Mutating a minibinder against a TipAS antibiotic-recognition domain

The target was a TipAS antibiotic-recognition domain-containing protein from Bacillales.

Target sequence: MSSPWEYFTPEQQNKLKQKFEQFDPEQLKRMRKESNEILGKLRAGLEAEIPPTDPAIVSFARLLEEQKALFHDHDPEYERAIERFHLEHPYQEDHGINLRFYQYIQKAASAR

Starting binder sequence: SEEEEDELIVEAFRLIREALEEGDDGILPYILDLVYDVPEGGSISALIRIIEELKERRERFRRQ

Modelled complex:
Amino acid sequence: MSSPWEYFTPEQQNKLKQKFEQFDPEQLKRMRKESNEILGKLRAGLEAEIPPTDPAIVSFARLLEEQKALFHDHDPEYERAIERFHLEHPYQEDHGINLRFYQYIQKAASAR
Amino acid sequence: SEEEEDELIVEAFRLIREALEEGDDGILPYILDLVYDVPEGGSISALIRIIEELKERRERFRRQ
Repeated sequence: MSSPWEYFTPEQQNKLKQKFEQFDPEQLKRMRKESNEILGKLRAGLEAEIPPTDPAIVSFARLLEEQKALFHDHDPEYERAIERFHLEHPYQEDHGINLRFYQYIQKAASAR
Repeated sequence: SEEEEDELIVEAFRLIREALEEGDDGILPYILDLVYDVPEGGSISALIRIIEELKERRERFRRQ
């Protein structure tokens, strides 16, 4: 099974390792709880067919983007790698996210 | 319970950190799985499986 990790360069992987090492297990647990809450709301929005331009959906998508940035500092190369993974594996889930859900989130994060 | 889930999550991250300290960089993909995973079904049983995998990987790595 392929994963987005395989789409990162060794330099990107090392940067993720360094960022991970900055957080202790209790901080990582809190980050997981926050991300799961945000993803749950985004998934409910997708399932309820709420447009990705809805202000609440936009807010959650941008909050998720900020959480991911803790690990990659908003580096667009990381997001391009994740995008390639989803486009090449449209039905495979990564962190509970398939291509359809990924595109919903990206549209919301890109809304004005 | 939420307390049980919290303890399993902290244990999983502790196992990953210990693996990195032992030089097993092959553990790194598990980090993103744990931080952003929204598992379908029972999260307790999913976390138990991940912890068992991490412990098995640790044993294999130590025997090399």

All structures and binding effects described here were inferred by computation, and none was measured.

Step 1 made the mutation E2Q in the binder's first helix, where Glu2 formed a salt bridge with the target's Lys33. The predicted affinity conferred by E2Q roughly equalled that of the starting design, which remained the baseline, meaning the best design so far and the parent of the next variant. The neutral Gln2 only grazed Lys33, suggesting that this salt bridge had been worth little, as is common for charge pairs exposed to water.

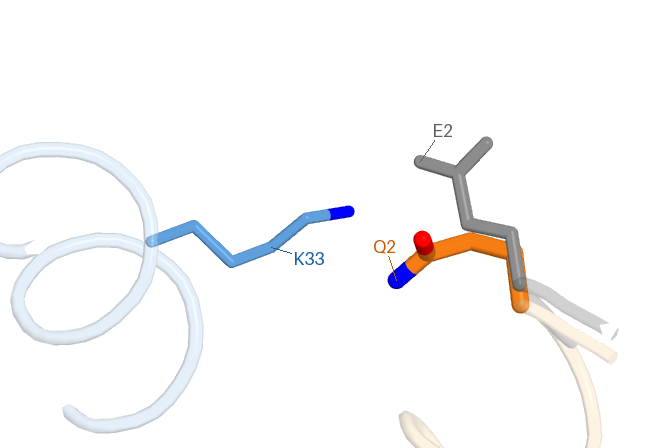
E2Q beside target Lys33, with the old side chain in gray, the new one in orange and the target in blue. Only one of the repeated predictions is pictured each time, with dashes for its possible hydrogen bonds; only those that persist from model to model count as bonds in the text.

Step 2 tried I16L in the first helix, where Ile16 rested against the target's Phe20. The affinity prediction showed no real departure from the baseline, and the mutation was dropped. Leu16 lay against the same ring, so either of these equally sized hydrophobic side chains seemed to serve.

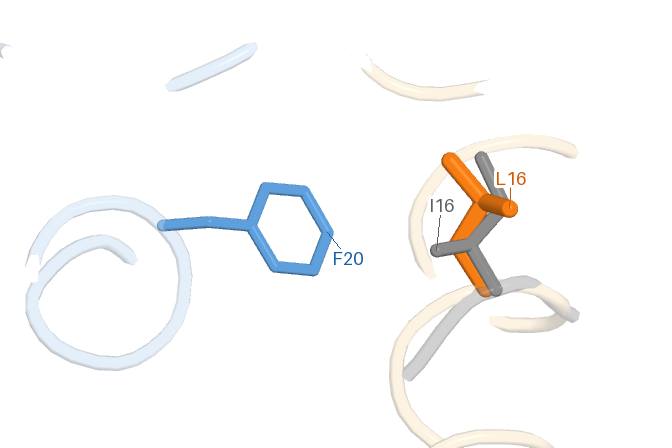
I16L beside target Phe20.

Step 3 introduced D37M in the loop after the second helix, where the backbone of Asp37 hydrogen-bonded to the target's Asn36. The prediction flagged it as probably neutral for affinity, and it was not kept. Met37 leaned on target Arg32 instead. Contacts along the binder's first helix were both gained and lost, and the changes may have cancelled.

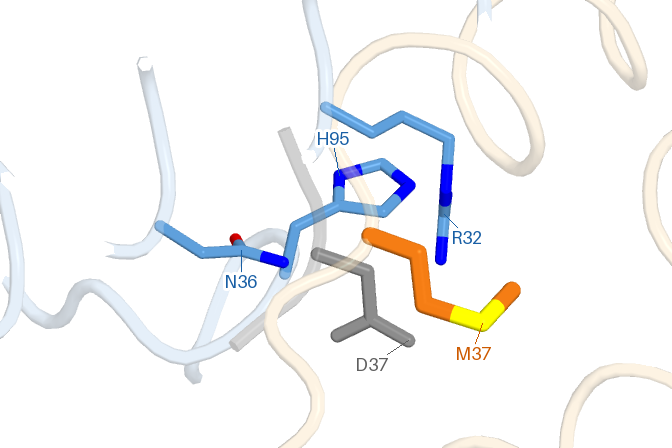
D37M with target Arg32, Asn36 and His95.

Step 4 made L20R in the first helix, replacing a leucine that touched the target's Phe20. When L20R went into the binder, predicted affinity fell sharply, and the baseline stood. The variant could not be placed reliably on the target, so there were no contacts to interpret. One possibility was that the long, positive arginine was repelled by the nearby target Lys17.

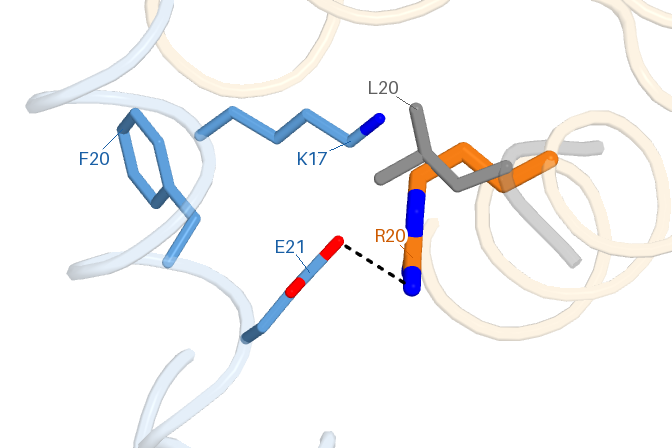
L20R with target Lys17, Phe20 and Glu21.

Step 5 gave that same neighbor of target Phe20 the opposite charge, with L20D. Against the target, this variant was predicted to perform on par with the baseline, and Leu20 stayed. Asp20 formed a salt bridge with target Lys17 but also sat near the negative target Glu21. The new attraction may have offset that repulsion and the lost hydrophobic contact. Taken with the previous step, this suggested that the sign of a charge mattered here.

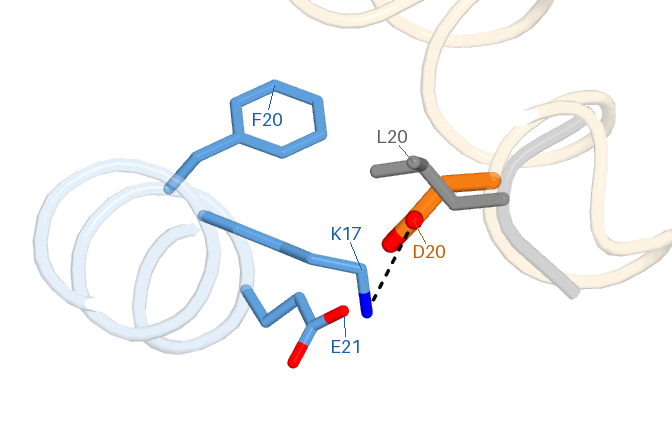
L20D with target Lys17, Phe20 and Glu21.

Step 6 tested F13V in the first helix, where Phe13 lay across the target's Phe20, Pro25 and Leu28. The thing to know about F13V was that it left the predicted interaction about as strong as before, and it was not adopted. Of those partners, Val13 reached only Pro25. New contacts elsewhere, including binder Val35 against target Met31, may have compensated for the missing ring.

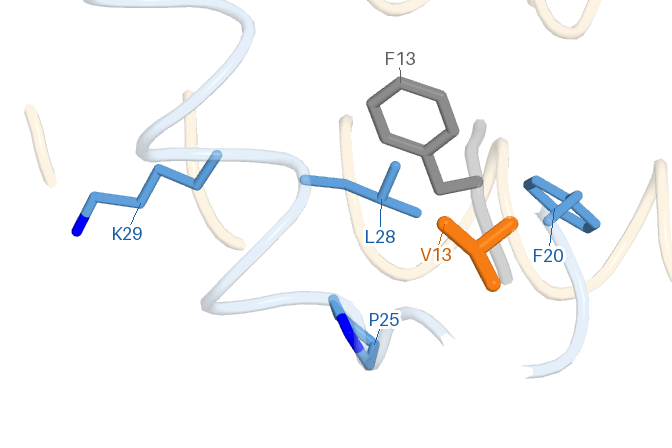
F13V with target Phe20, Pro25, Leu28 and Lys29.

Step 7 placed I48R in the third helix, where Ile48 had no lasting contact with the target. The predicted affinity conferred by I48R exceeded that of the baseline, and the mutation was carried forward. Arg48 made no lasting contact either. Elsewhere, binder Ile9 gained target Lys33, binder Ile31 gained target Phe71 and binder Leu32 gained target Phe8, while other contacts disappeared. An indirect effect on how the helices sat was possible, but the contacts offered no clear explanation.

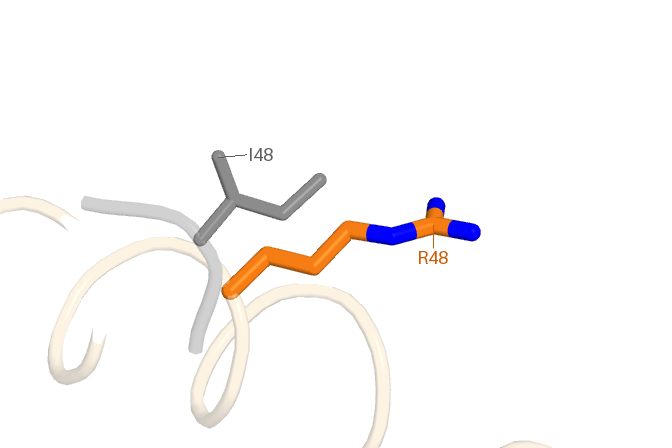
I48R, with no target residue near enough to be drawn.

Step 8 combined E2V, L20Q, Y36Q and D37E. In the baseline, binder Glu2 paired with target Lys33, and binder Leu20 touched target Lys17 and Phe20. Tyr36, ending the binder's second helix, lay against target Ser35, Leu64, Lys68 and Phe71 and hydrogen-bonded to the backbone of target Gln67. Binder Asp37 had a salt bridge to target Arg32 and a backbone hydrogen bond to target Asn36.

The affinity prediction showed a steep decline from the baseline, and the set was discarded. No trustworthy model of the complex emerged. Replacing both Leu20 and Tyr36 with polar glutamine plausibly removed too much packing, although no single mutation could be blamed.

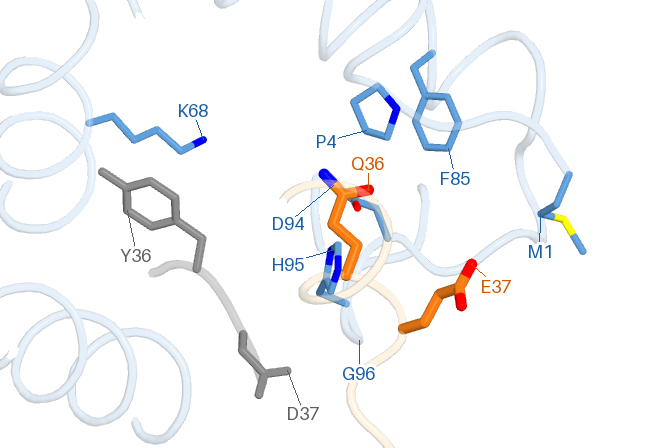
Y36Q and D37E, with the variant laid onto the earlier design's pose, among target Met1, Pro4, Lys68, Phe85, Asp94, His95 and Gly96.

Step 9 made V38P in the loop. Val38 touched the target's Leu39 and Ile97 and shared a backbone-to-backbone hydrogen bond with its His95. The prediction flagged a loss of affinity, and the baseline was unchanged. Pro38 had none of those contacts and merely brushed target Arg32. Proline lacks an amide hydrogen and restricts the backbone, so it probably could not support this arrangement of the loop.

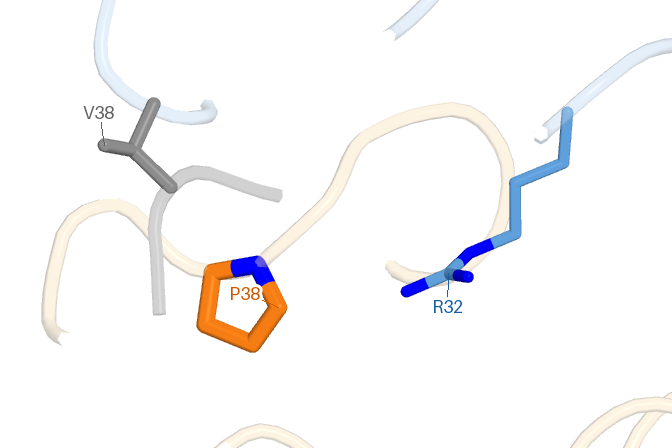
V38P near target Arg32, with the old binder laid onto the new pose.

Step 10 combined I9V, L28A, L34V and V38P. Ile9, in the binder's first helix, touched target Lys29, Arg32 and Lys33. In its second helix, Leu28 touched target Trp5 and Lys17, and the backbone of Leu34 hydrogen-bonded to target Arg32. Binder Val38 held the loop contacts just described.

With these mutations in the binder, predicted affinity fell, and the set was rejected. Val9 no longer reached target Lys33, Ala28 and Val34 kept their predecessors' partners, and Pro38 hardly met target His95. Lost loop contacts and smaller hydrophobic side chains could both have contributed.

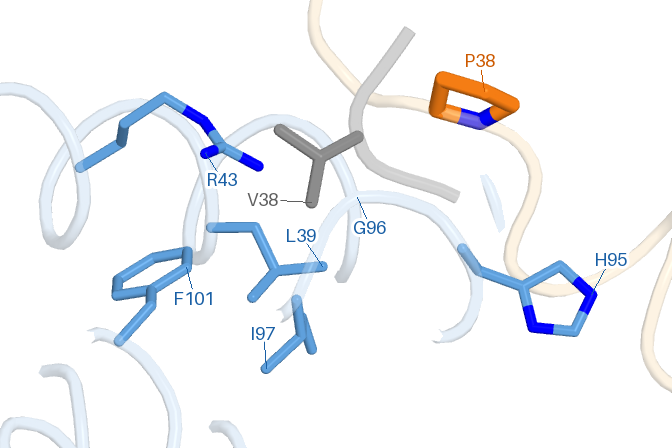
V38P with target Leu39, Arg43, His95, Gly96, Ile97 and Phe101.

Step 11 brought together F13W, L34Q, D37T and L47K. Binder Phe13 touched target Phe20 and Leu28. The other binder residues all met target Arg32: Leu34 through its backbone, Asp37 through a salt bridge, and Leu47, in the third helix, through packing. Against the target, the variant was predicted to perform far worse than the baseline, and it was set aside. Its position on the target could not be settled. Changing so much around Arg32, including bringing in a positive lysine, was a plausible cause, but the bulkier tryptophan could not be ruled out.

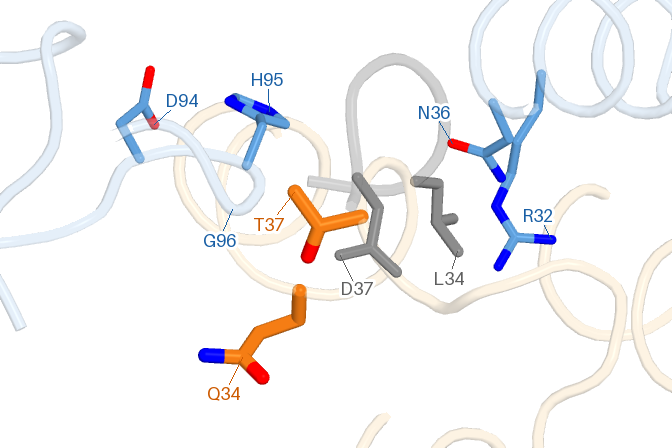
D37T and L34Q with target Arg32, Asn36, Asp94, His95 and Gly96.

Step 12 made V35L in the second helix. Val35 touched the target's Met31 and Phe71, and its backbone hydrogen-bonded to target Ser35. The thing to know about V35L was that it strengthened the predicted interaction, so it joined I48R in the baseline. Leu35 kept the hydrogen bond and the contact with Phe71. Farther away, binder Val10 regained target Lys29, binder Phe13 regained target Pro25, and binder Asp25 settled against target Lys17, though some other contacts lapsed. The longer hydrophobic side chain may have suited the space beside the aromatic ring and seated both helices better.

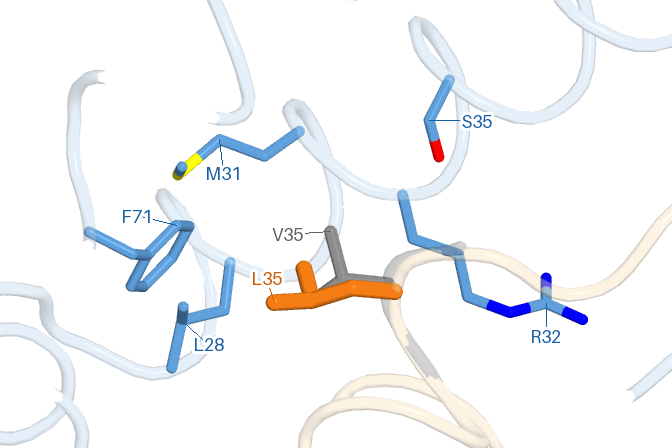
V35L with target Leu28, Met31, Arg32, Ser35 and Phe71.

Step 13 tried V38P on this new baseline, where Val38 still shared its backbone hydrogen bond with target His95. The predicted affinity conferred by V38P trailed that of the baseline, and valine stayed. Pro38 found no stable partner on the target. As in step 9, the likely cost was giving up the hydrogen bond with nothing at that position to replace it.

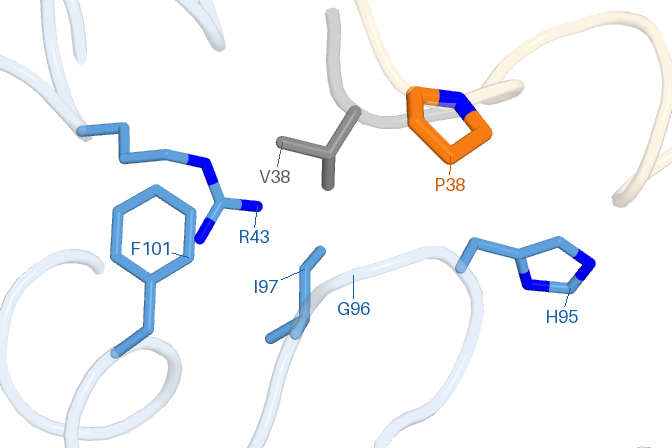
V38P with target Arg43, His95, Gly96, Ile97 and Phe101.

Step 14 changed the next loop residue with P39E. Pro39 had only glancing contact with the target's Asn36. The affinity prediction showed a decline from the baseline, and the mutation was dropped. Glu39 reached target Lys68 and Phe71 and hydrogen-bonded to target Tyr78, but the binder shifted. Salt bridges from binder Asp6 to target Lys29 and from binder Asp25 to target Lys17 broke, so the local gains apparently came at a higher price elsewhere.

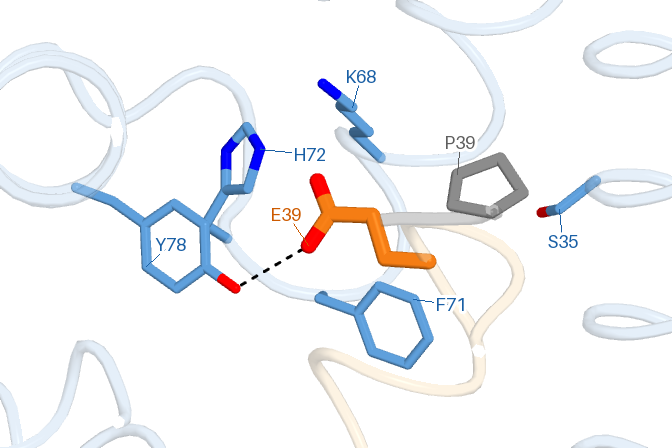
P39E with target Ser35, Lys68, Phe71, His72 and Tyr78, with the old binder laid onto the new pose.

Step 15 introduced S43R in the third helix, where Ser43 had no persistent target contact. The prediction flagged little or no change in affinity, and the baseline stood. Arg43 just skimmed target Asn36, probably too lightly to matter.

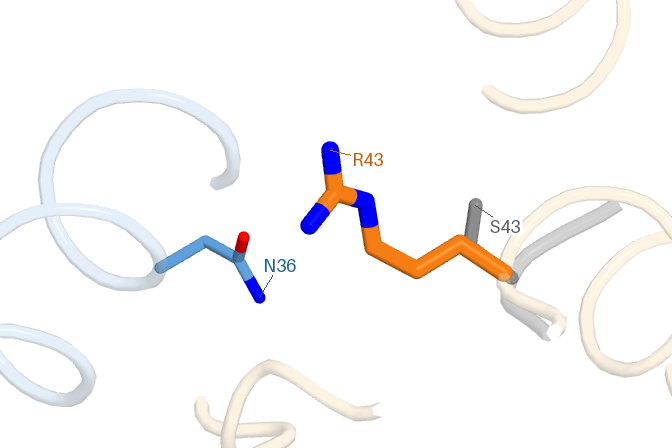
S43R beside target Asn36.

Step 16 tested L34E in the second helix, where the backbone of Leu34 hydrogen-bonded to target Arg32. Putting L34E into the binder lowered predicted affinity, and it was not retained. Glu34 made no sustained target contact, and the binder moved, parting its Ile31 from target Phe20 and its Leu32 from target Trp5. Although position 34 met the target through its backbone, a hydrophobic side chain there may have helped hold the helix in place.

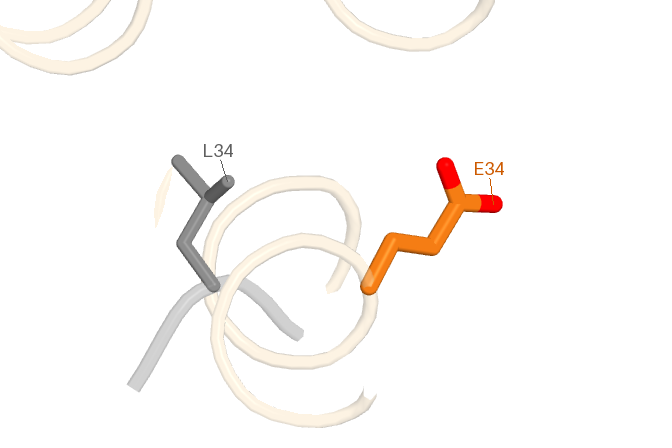
L34E, with the old binder laid onto the new pose and no target residue near enough to be drawn.

Step 17 made I9D in the first helix, where Ile9 lay along the target's Lys29 and Arg32. Against the target, the variant was predicted to perform worse than the baseline, and it was rejected. Asp9 still touched both and formed salt bridges with target Arg32 and Lys33. However, binder Glu2 lost its bridge to Lys33, and binder Leu34 lost its hydrogen bond to Arg32. The aspartate may have competed for partners already in use, while covering the nonpolar stems of these long side chains less well.

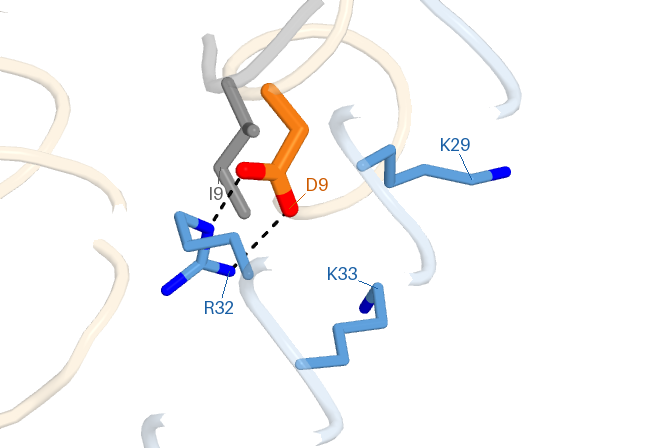
I9D with target Lys29, Arg32 and Lys33.

Step 18 applied P39D to the loop proline that lightly touched target Asn36. The thing to know about P39D was that it greatly weakened the predicted interaction, so Pro39 stayed. Asp39 held no target residue consistently, and binder Asp6 lost its salt bridge to target Lys29, while binder Val10 lost touch with the same lysine. Both acidic replacements had fared poorly, suggesting that the loop needed proline's stiffness here or tolerated negative charge badly.

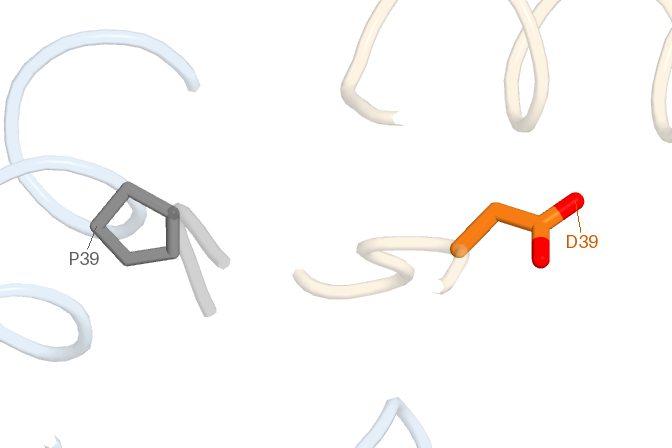
P39D, with the old binder laid onto the new pose and no target residue near enough to be drawn.

Step 19 combined I9V, L34V, D37M and V38P. Binder Ile9 touched target Lys29 and Arg32. That arginine also made a hydrogen bond to the backbone of binder Leu34 and a salt bridge with binder Asp37, while binder Val38 bonded to the backbone of target His95. The predicted affinity conferred by the set exceeded that of the baseline, and all four mutations were kept.

Val9 and Val34 preserved the old contacts, Met37 only brushed target Arg32 and Asn36, and Pro38 now rested against target His95. The second helix gained packing, with binder Leu28 on target Gln13, binder Leu32 on target Leu16, and binder Leu35 on target Arg32. Compared with the variant of step 10, this binder retained Leu28 and carried Leu35 and Met37. Those surroundings may have let the proline fit, but no single mutation could be credited.

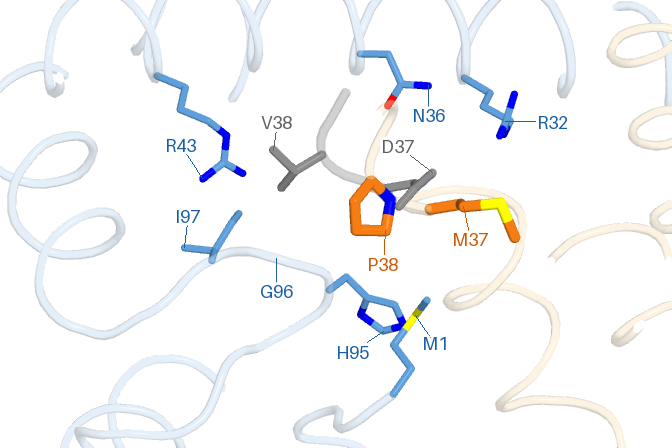
V38P and D37M with target Met1, Arg32, Asn36, Arg43, His95, Gly96 and Ile97.

The design from step 19 was the best overall, carrying I9V, L34V, V35L, D37M, V38P and I48R. It was predicted to bind far better than the starting design, and its interface was modelled with confidence.

Final binder sequence: SEEEEDELVVEAFRLIREALEEGDDGILPYILDVLYMPPEGGSISALRRIIEELKERRERFRRQ

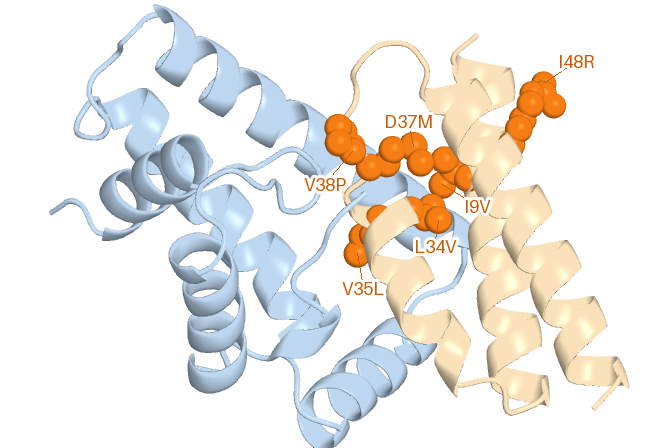
The final complex, with the target in pale blue, the binder in pale orange and the side chains that differ from the start as orange spheres.

Overall, the predictions favored a hydrophobic face spanning the binder's first two helices. Binder Phe13, Ile16, Leu20 and Ile31 surrounded target Phe20, and binder Leu28, Pro29 and Leu32 covered target Trp5. Leucine was preferred to valine at binder position 35, beside target Phe71, while binder Tyr36 lay against target Lys68 and His95. Isoleucine or valine suited binder position 9, leucine or valine position 34, and proline position 39. Arginine was favored at position 48 without direct contact. Binder Glu2, Glu5, Asp6 and Asp25 paired with the target's positive side chains, though the charge at position 2 seemed dispensable.

The predictions disfavored arginine at binder position 20 and acidic residues at positions 9, 34 and 39, even where these made new polar contacts. At position 38 they favored valine with its backbone hydrogen bond to target His95, and accepted proline only in a combination where it packed against that histidine.